A lone tryptophan sits among the threonines and charged side chains of this site on a jacalin-type lectin domain-containing protein from leotiomyceta. The binder was a nanobody, numbered here sequentially along its chain rather than by an antibody scheme. All structures and binding outcomes were computed, not measured.

Target: MTPLKTGTKAIVTNSDKGGSSGTAFTLTDNKIAVKKITVWVDNGSGGYSDRKLVKAIKLDWTDGKERERGNKTGTSYSFEFDDNEKVDSLDLWTGDRVDRIKLTTDGGRTFDHGGMDYTGGKGGTKHSEEVGNGILLGFDGRADSNELISLGAVFKEDSD

Starting nanobody: QVQLVESGGGSVQAGGSLRLSCAASGSLSDFIAVAWFRQAPGKGREGVAVILRKPDYADAVKGRFTISQDNAKNTLYLQMNSLKPEDTAMYYCAAADDDGNGISMDDPSGFAYWGQGTQVTVSS

Co-folded model of the target and the binder:
């Protein structure tokens, strides 16, 4: 009996939100769930020095691997998922940079960090990510040595 | 064990074109990323072009080089147009599988598979 060719892992890949500069990256193997998110929030570089940005992101996965992108300056904030805790919503505020990240979970918890004091459009546009079945796998994006430039969340999808 | 073999290098005058090929012994569509890197004498290995979710290019080659993939032939290509003397380098094909958590052409260490290279020489 020839084995059936099945089981392509279903994932949701959100398009990058943010600027188009820098170099593309992926922080996911499309399989392993994120255990912990750490972000750094600080004033931007150069022409962005008058506003707070999400400057860097680090992910720890459930298999013990960890990776990071961006420029780790300023204050760090962390969120560690409980076992089986799933994302209900994930929002990114972006313009040419990543201004703010907010997620909520089915455990009733919220992680919300970035340049929350911006009004009148200077703090970026809100983008609500598609969260699939709520299991965060990582992010795609762009970055350079000074900043995170863009992010797009990657989630697992129901694969009935 | 996937093997990658480059071909198509050679000598060309500035302004000319070359097309590099990279034949894979396994399915290229199974990789999370496939890329071309280059290394000039006395310099580090640098990313030239990558296919992640979509193609991305180093600034120095944008608009002149095109990366493409033919999955039926398991072959990765680099079309190089408007070649300049500073494009002279050994060109390497590389691939990253699903075991990598964090792939960018700025970081060659994320690529587990490498070809032996093909030399491109651009004379003025």
């Amino acid at each position: 009996m020839t084995p059936l060719k099945t089981g392509t892992k279903a994932i949701v890949t959100n398009s990058d939100k943010g600027g188009s500069s820098g170099t593309a990256f992926t922080l996911t193997d499309n399989k392993i769930a994120v255990k912990k998110i750490t972000v750094w929030v600080d004033n931007g570089s150069g022409g962005y020095s008058d506003r707070k940005l999400v400057k860097a992101i680090k992910l720890d996965w459930t298999d013990g691997k960890e990776r990071e992108r961006g420029n780790k300056t300023g204050t760090s904030y962390s969120f560690e998922f409980d076992d089986n805790e799933k994302v209900d919503s994930l929002d990114l505020w972006t313009g040419d940079r990543v201004d703010r990240i907010k997620l909520t979970t089915d455990g009733g918890r919220t992680f919300d960090h970035g340049g929350m004091d911006y009004t009148g459009g200077k703090g970026g546009t809100k983008h609500s990510e598609e969260v699939g079945n709520g299991i965060l796998l990582g992010f795609d994006g762009r970055a350079d040595s000074n900043e995170l430039i863009s992010l797009g969340a990657v989630f697992k999808e129901d694969s009935d | 064990q996937v093997q990658l073999v480059e071909s198509g290098g050679g000598s060309v005058q500035a302004g000319g074109s070359l097309r590099l090929s990279c034949a894979a012994s396994g399915s290229l569509s199974d990789f999370i990323a496939v890329a071309w890197f280059r290394q000039a004498p006395g310099k580090g290995r640098e990313g030239v072009a990558v296919i992640l979710r979509k193609p991305d290019y180093a600034d120095a080659v944008k608009g002149r080089f095109t990366i493409s993939q033919d999955n039926a032939k398991n072959t990765l290509y680099l079309q190089m147009n408007s070649l300049k003397p500073e494009d002279t380098a050994m060109y390497y094909c590389a691939a990253a599988d699903d075991d990598g958590n964090g792939i960018s052409m700025d970081d060659p260490s994320g690529f587990a598979y490498w070809g032996q290279g093909t030399q491109v020489t651009v004379s003025s």

At the start, the nanobody's CDR3 lay along the target strand around T23 to T26, hydrogen-bonding to it backbone to backbone, while N101 rested against the target's tryptophan, W61. In CDR2, L52 covered the same strand, and R53 and D56 formed salt bridges with target D140 and R142. Each variant was compared with the parent, the best design up to that point.

I32R + I103F made predicted binding stronger, and this variant became the parent. In CDR1, the arginine kept the isoleucine's contact with target D29 and added a hydrogen bond to the backbone of T28. In CDR3, F103 preserved the backbone pairing with target T26 and gained a further hydrogen bond to it. Binder D107 also picked up a salt bridge to target R67. An arginine plausibly suits this polar, acidic loop, but neither substitution can be credited alone.

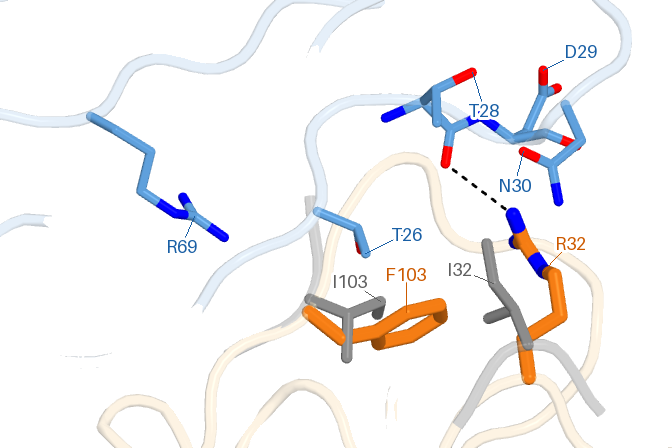
I32R + I103F near target T26, T28 and D29, with old side chains gray, new ones orange and target residues blue. The close-ups each come from a single predicted structure, whose polar contacts are dashed; some don't hold up in repeat predictions, and the text doesn't count them.

G100D + F103I left predicted binding about the same, so the parent stayed. Like the glycine, CDR3's D100 only grazed target T28 and D29. Isoleucine at 103 kept the backbone pairing with T26, though the extra hydrogen bond and the D107 salt bridge disappeared. Unless the substitutions offset each other, the phenyl ring mattered little.

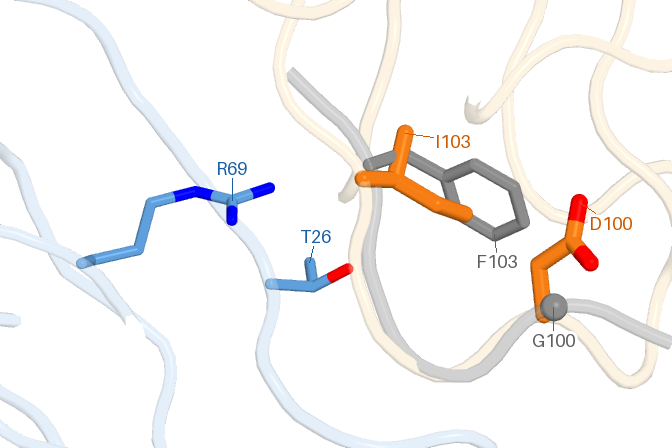
G100D + F103I, shown with target T26 and R69.

With G102Y, predicted binding was stronger. The glycine in CDR3 had hardly reached the target, whereas the tyrosine packed against target F25, L27, R67 and R69 and hydrogen-bonded to R69. Binder D106 gained a salt bridge to R69 as well, although N101 gave up some contacts. Tyrosine probably fits because its ring can lie against hydrophobic groups and arginine side chains while its hydroxyl meets a polar partner. This variant became the parent.

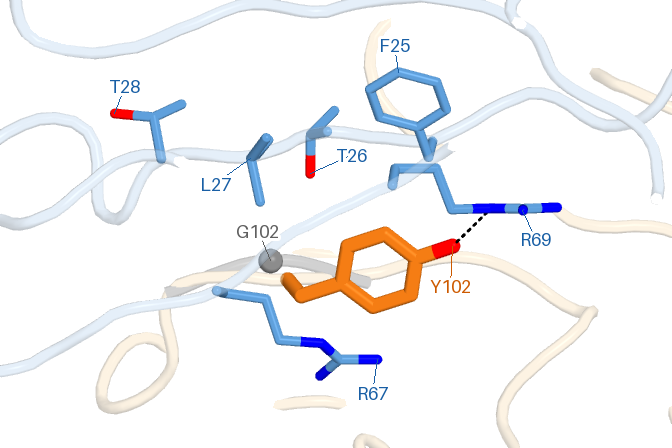
G102Y among target F25, L27, R67 and R69.

D106N gave much weaker predicted binding and was discarded. The asparagine still rested on target T23, but the salt bridge from this CDR3 position to R69 was gone. Because asparagine is nearly the same shape as aspartate, the missing negative charge is the likely cause.

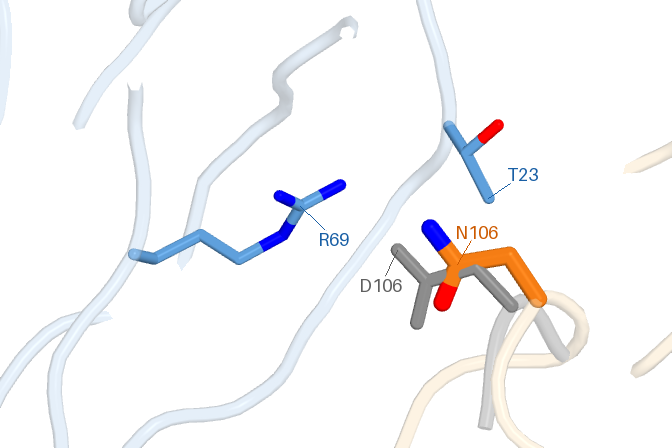
D106N beside target T23 and R69.

Predicted binding was far weaker for R32I + D107P, which was set aside. No reliable complex could be modelled. In the parent, R32 hydrogen-bonded to target T26 and the backbone of T28, and CDR3's D107 paired with R67. Neither new side chain can make those interactions, and proline also restricts the backbone, so either substitution could have been responsible.

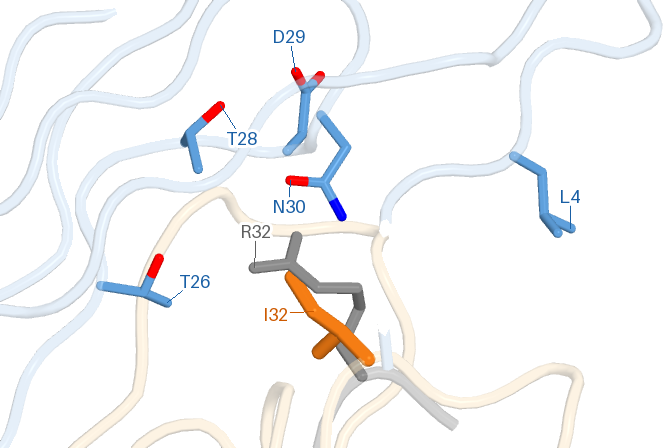
R32I, shown with target T26, T28 and D29.

G100T made predicted binding much weaker and was not kept. Threonine brushed target T28 and D29 just as glycine had, and binder R32 even gained a hydrogen bond to the backbone of D29. The contacts do not explain the loss. One possibility is that CDR3 needs a backbone shape here that glycine and aspartate adopt more easily than a branched residue.

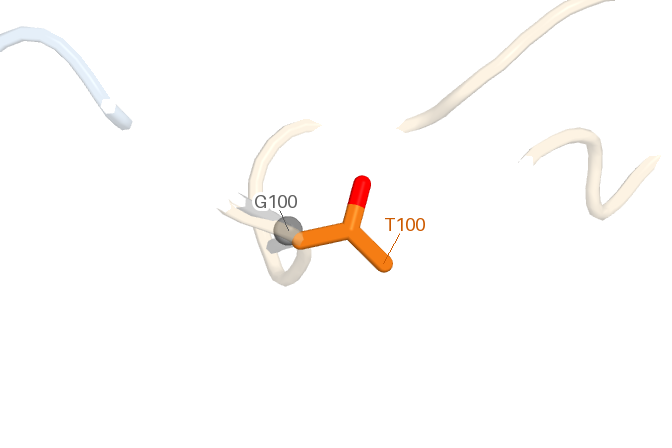
G100T, with no target residue close enough to be drawn.

For R32L + N101Q, predicted binding was far weaker, and the parent was retained. Leucine made no steady contact where arginine had hydrogen-bonded. N101 had lain against target W61 and paired with the backbone of T28, but the longer glutamine merely skimmed K31. The nanobody shifted, and CDR2 lost the packing of L52 on target A24 and F25 and the hydrogen bond from R53 to N30.

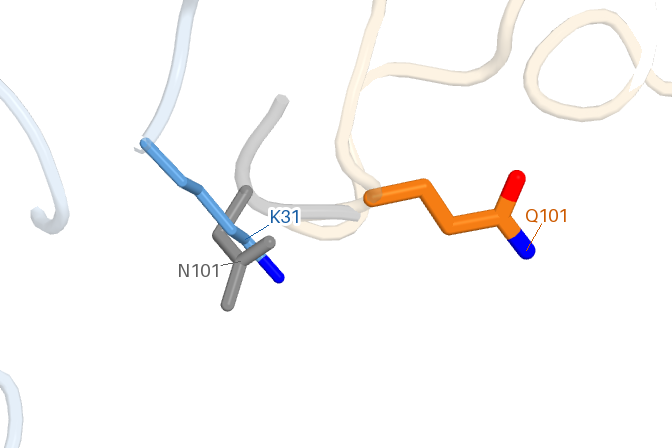
N101Q near target K31, with the old binder laid onto the new pose.

G100Y led to much weaker predicted binding and was dropped. The tyrosine only grazed target T28, D29 and R67, finding no surface to pack on as Y102 had. Again the contacts offer little explanation, though the result fits the idea that position 100 serves the shape of the loop.

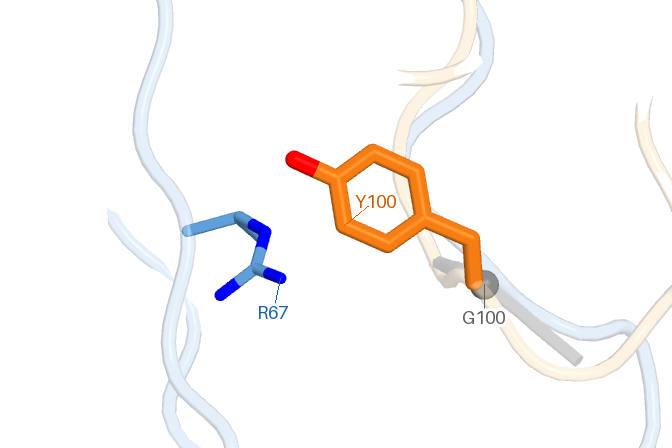
G100Y next to target R67.

Predicted binding became far weaker with S104A, which was rejected. Alanine still touched target F25 but lacked the serine's hydrogen bond to the backbone of A24. The contact between Y102 and F25 and the salt bridge from D107 to R67 also vanished. This small hydroxyl probably pins CDR3 to the strand and positions its neighbors.

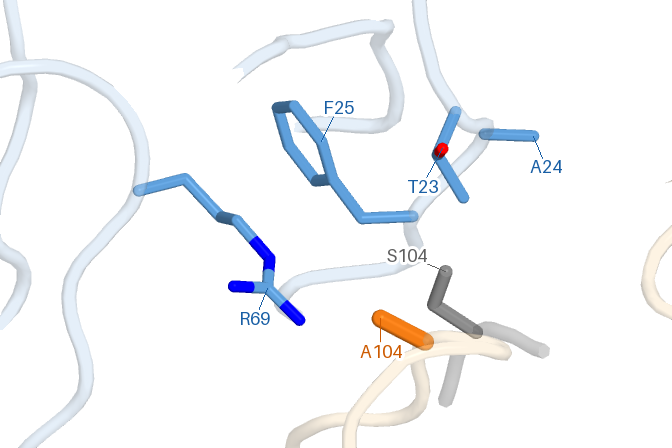
S104A beside target A24 and F25.

S29K + R32S produced much weaker predicted binding and went no further. Position 29 in CDR1 had no steady target contact as either serine or lysine. The short serine at 32 lost the hydrogen bonds to target T26 and T28, and the nanobody moved. Loss of the arginine's reach is a plausible cause, though it was not tested alone.

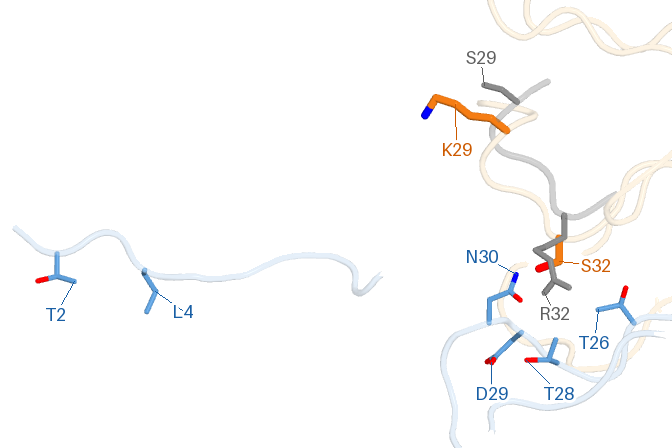
S29K + R32S, shown with target T26, T28 and D29.

With D99W + D107E in CDR3, predicted binding was far weaker, leaving the parent in place. W99 hydrogen-bonded through its backbone to target K65, which the aspartate had scarcely touched, and E107 kept the salt bridge to R67. These contacts do not account for the outcome, and a preserved salt bridge was no guarantee of a good variant.

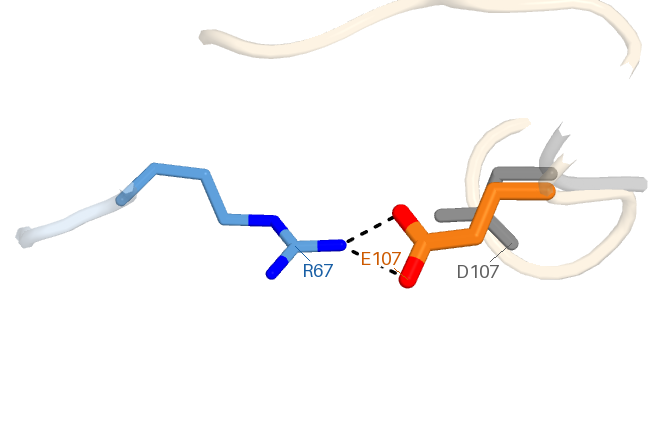
D107E beside target R67.

K54F + Y102M was not adopted, as predicted binding was much weaker. Position 54 in CDR2 made no steady target contact before or after. Methionine at 102 still packed against target L27, R67 and R69, but lost the contact with F25 and the hydrogen bond to R69. That suggests hydrophobic bulk alone cannot replace the tyrosine, although K54F may have contributed.

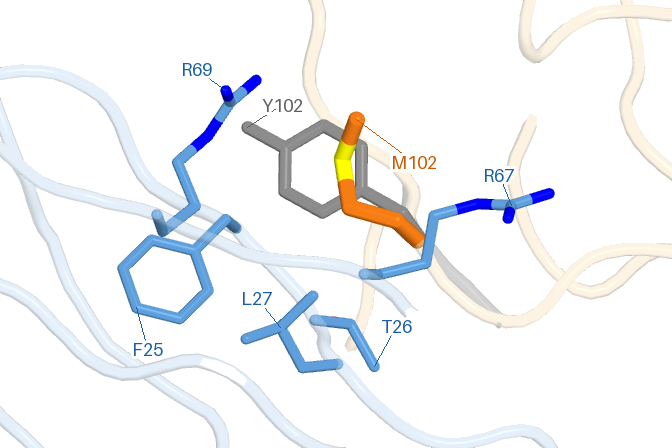
Y102M among target F25, L27, R67 and R69.

R53G + Y102F also made predicted binding far weaker and was discarded. The complex could not be placed with confidence. Glycine removed a side chain that had packed on target T13, hydrogen-bonded to N30 and formed a salt bridge with D140. Phenylalanine removed the hydroxyl available to R69. How much each loss mattered is unknown.

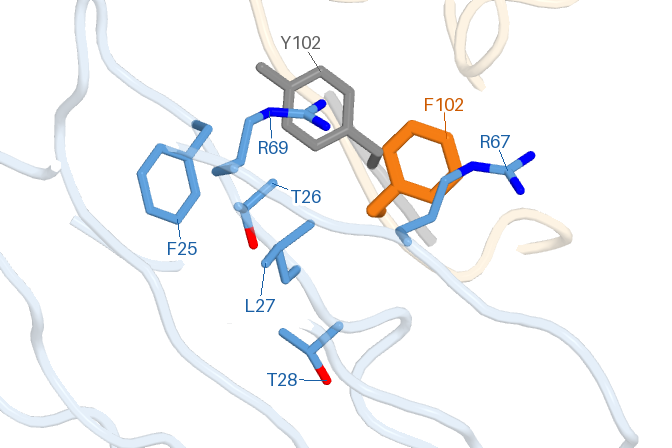
Y102F, shown with target F25, L27, R67 and R69.

Predicted binding was much weaker for S104V + D106Y, and the parent stood. Valine packed on target F25 and R69 but could not hydrogen-bond to A24, while tyrosine stayed on T23 without the salt bridge to R69. The nanobody slid, and Y102 traded its F25 contact and R69 hydrogen bond for packing on W61 and K65. The added packing apparently could not replace the polar interactions.

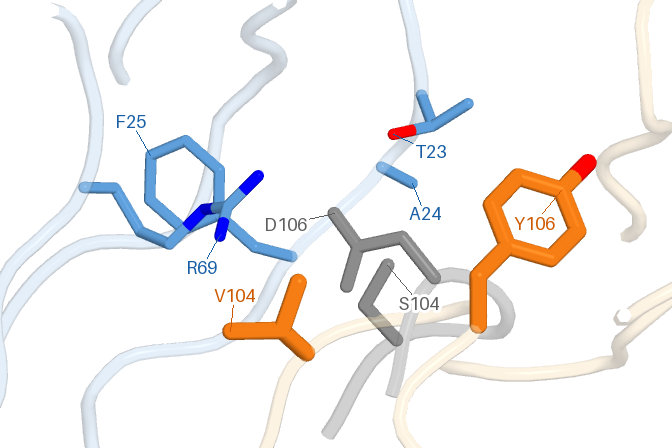
S104V + D106Y near target T23, A24, F25 and R69.

I51F gave weaker predicted binding and was not carried forward. Neither side chain at this CDR2 position touched the target steadily, so any effect was presumably indirect, perhaps through crowding of the loop that carries L52 and R53.

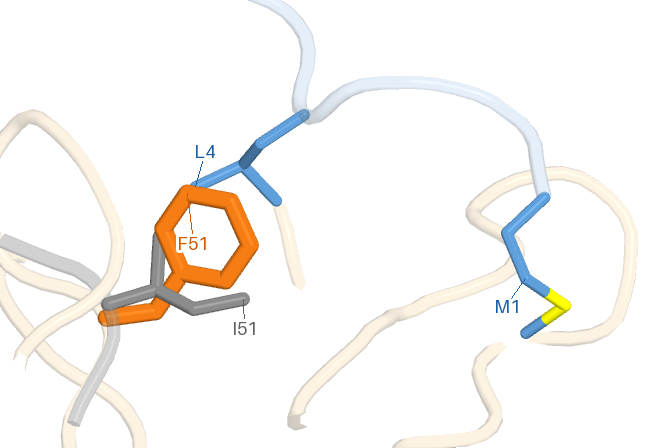
I51F, shown with target M1 and L4.

D106Q resulted in far weaker predicted binding and was rejected. Glutamine packed on target T23 and hydrogen-bonded to both T23 and R69, yet it could not form a salt bridge. Together with D106N, this suggests that neutral hydrogen bonding is a poor substitute for a negative charge here.

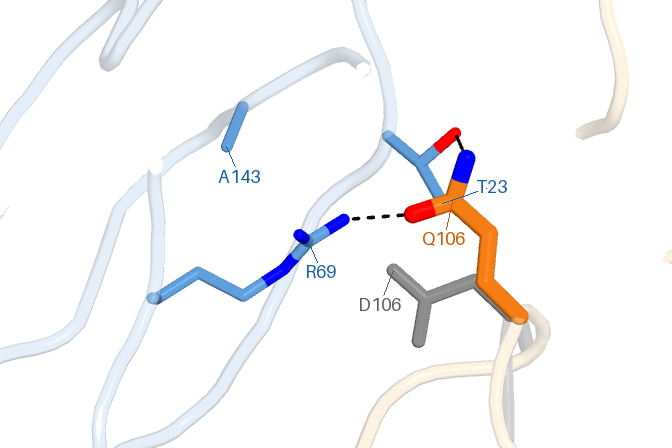
D106Q near target T23 and R69.

The best design overall was I32R + I103F + G102Y. Its predicted binding was much stronger than that of the starting nanobody, and its interface was modelled with confidence.

Final nanobody: QVQLVESGGGSVQAGGSLRLSCAASGSLSDFRAVAWFRQAPGKGREGVAVILRKPDYADAVKGRFTISQDNAKNTLYLQMNSLKPEDTAMYYCAAADDDGNYFSMDDPSGFAYWGQGTQVTVSS

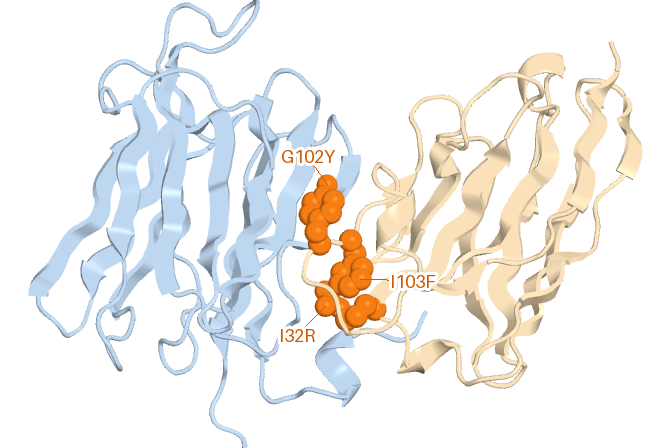
The final complex, with the target pale blue, the nanobody pale orange and side chains that differ from the start as orange spheres.

The predictions favor a CDR3 that pairs with the target strand through its backbone and secures that pairing with specific side chains. The clearest preferences are tyrosine at 102 against target F25, L27, R67 and R69, serine at 104 for the backbone of A24, and a negatively charged aspartate at 106 facing R69. Position 103 contributes mainly its backbone and appears to accept isoleucine or phenylalanine.

Arginine at 32 for target T26 and T28, asparagine at 101 by W61, arginine at 53 for D140 and aspartate at 107 for R67 also look worth keeping, though each was changed only alongside another substitution. L52 and D56 held their places at the interface but were never varied. The predictions argue against neutralizing 106, removing the hydroxyl at 104, or placing threonine or tyrosine at 100 or phenylalanine at 51, even though those two positions make little or no contact with the target.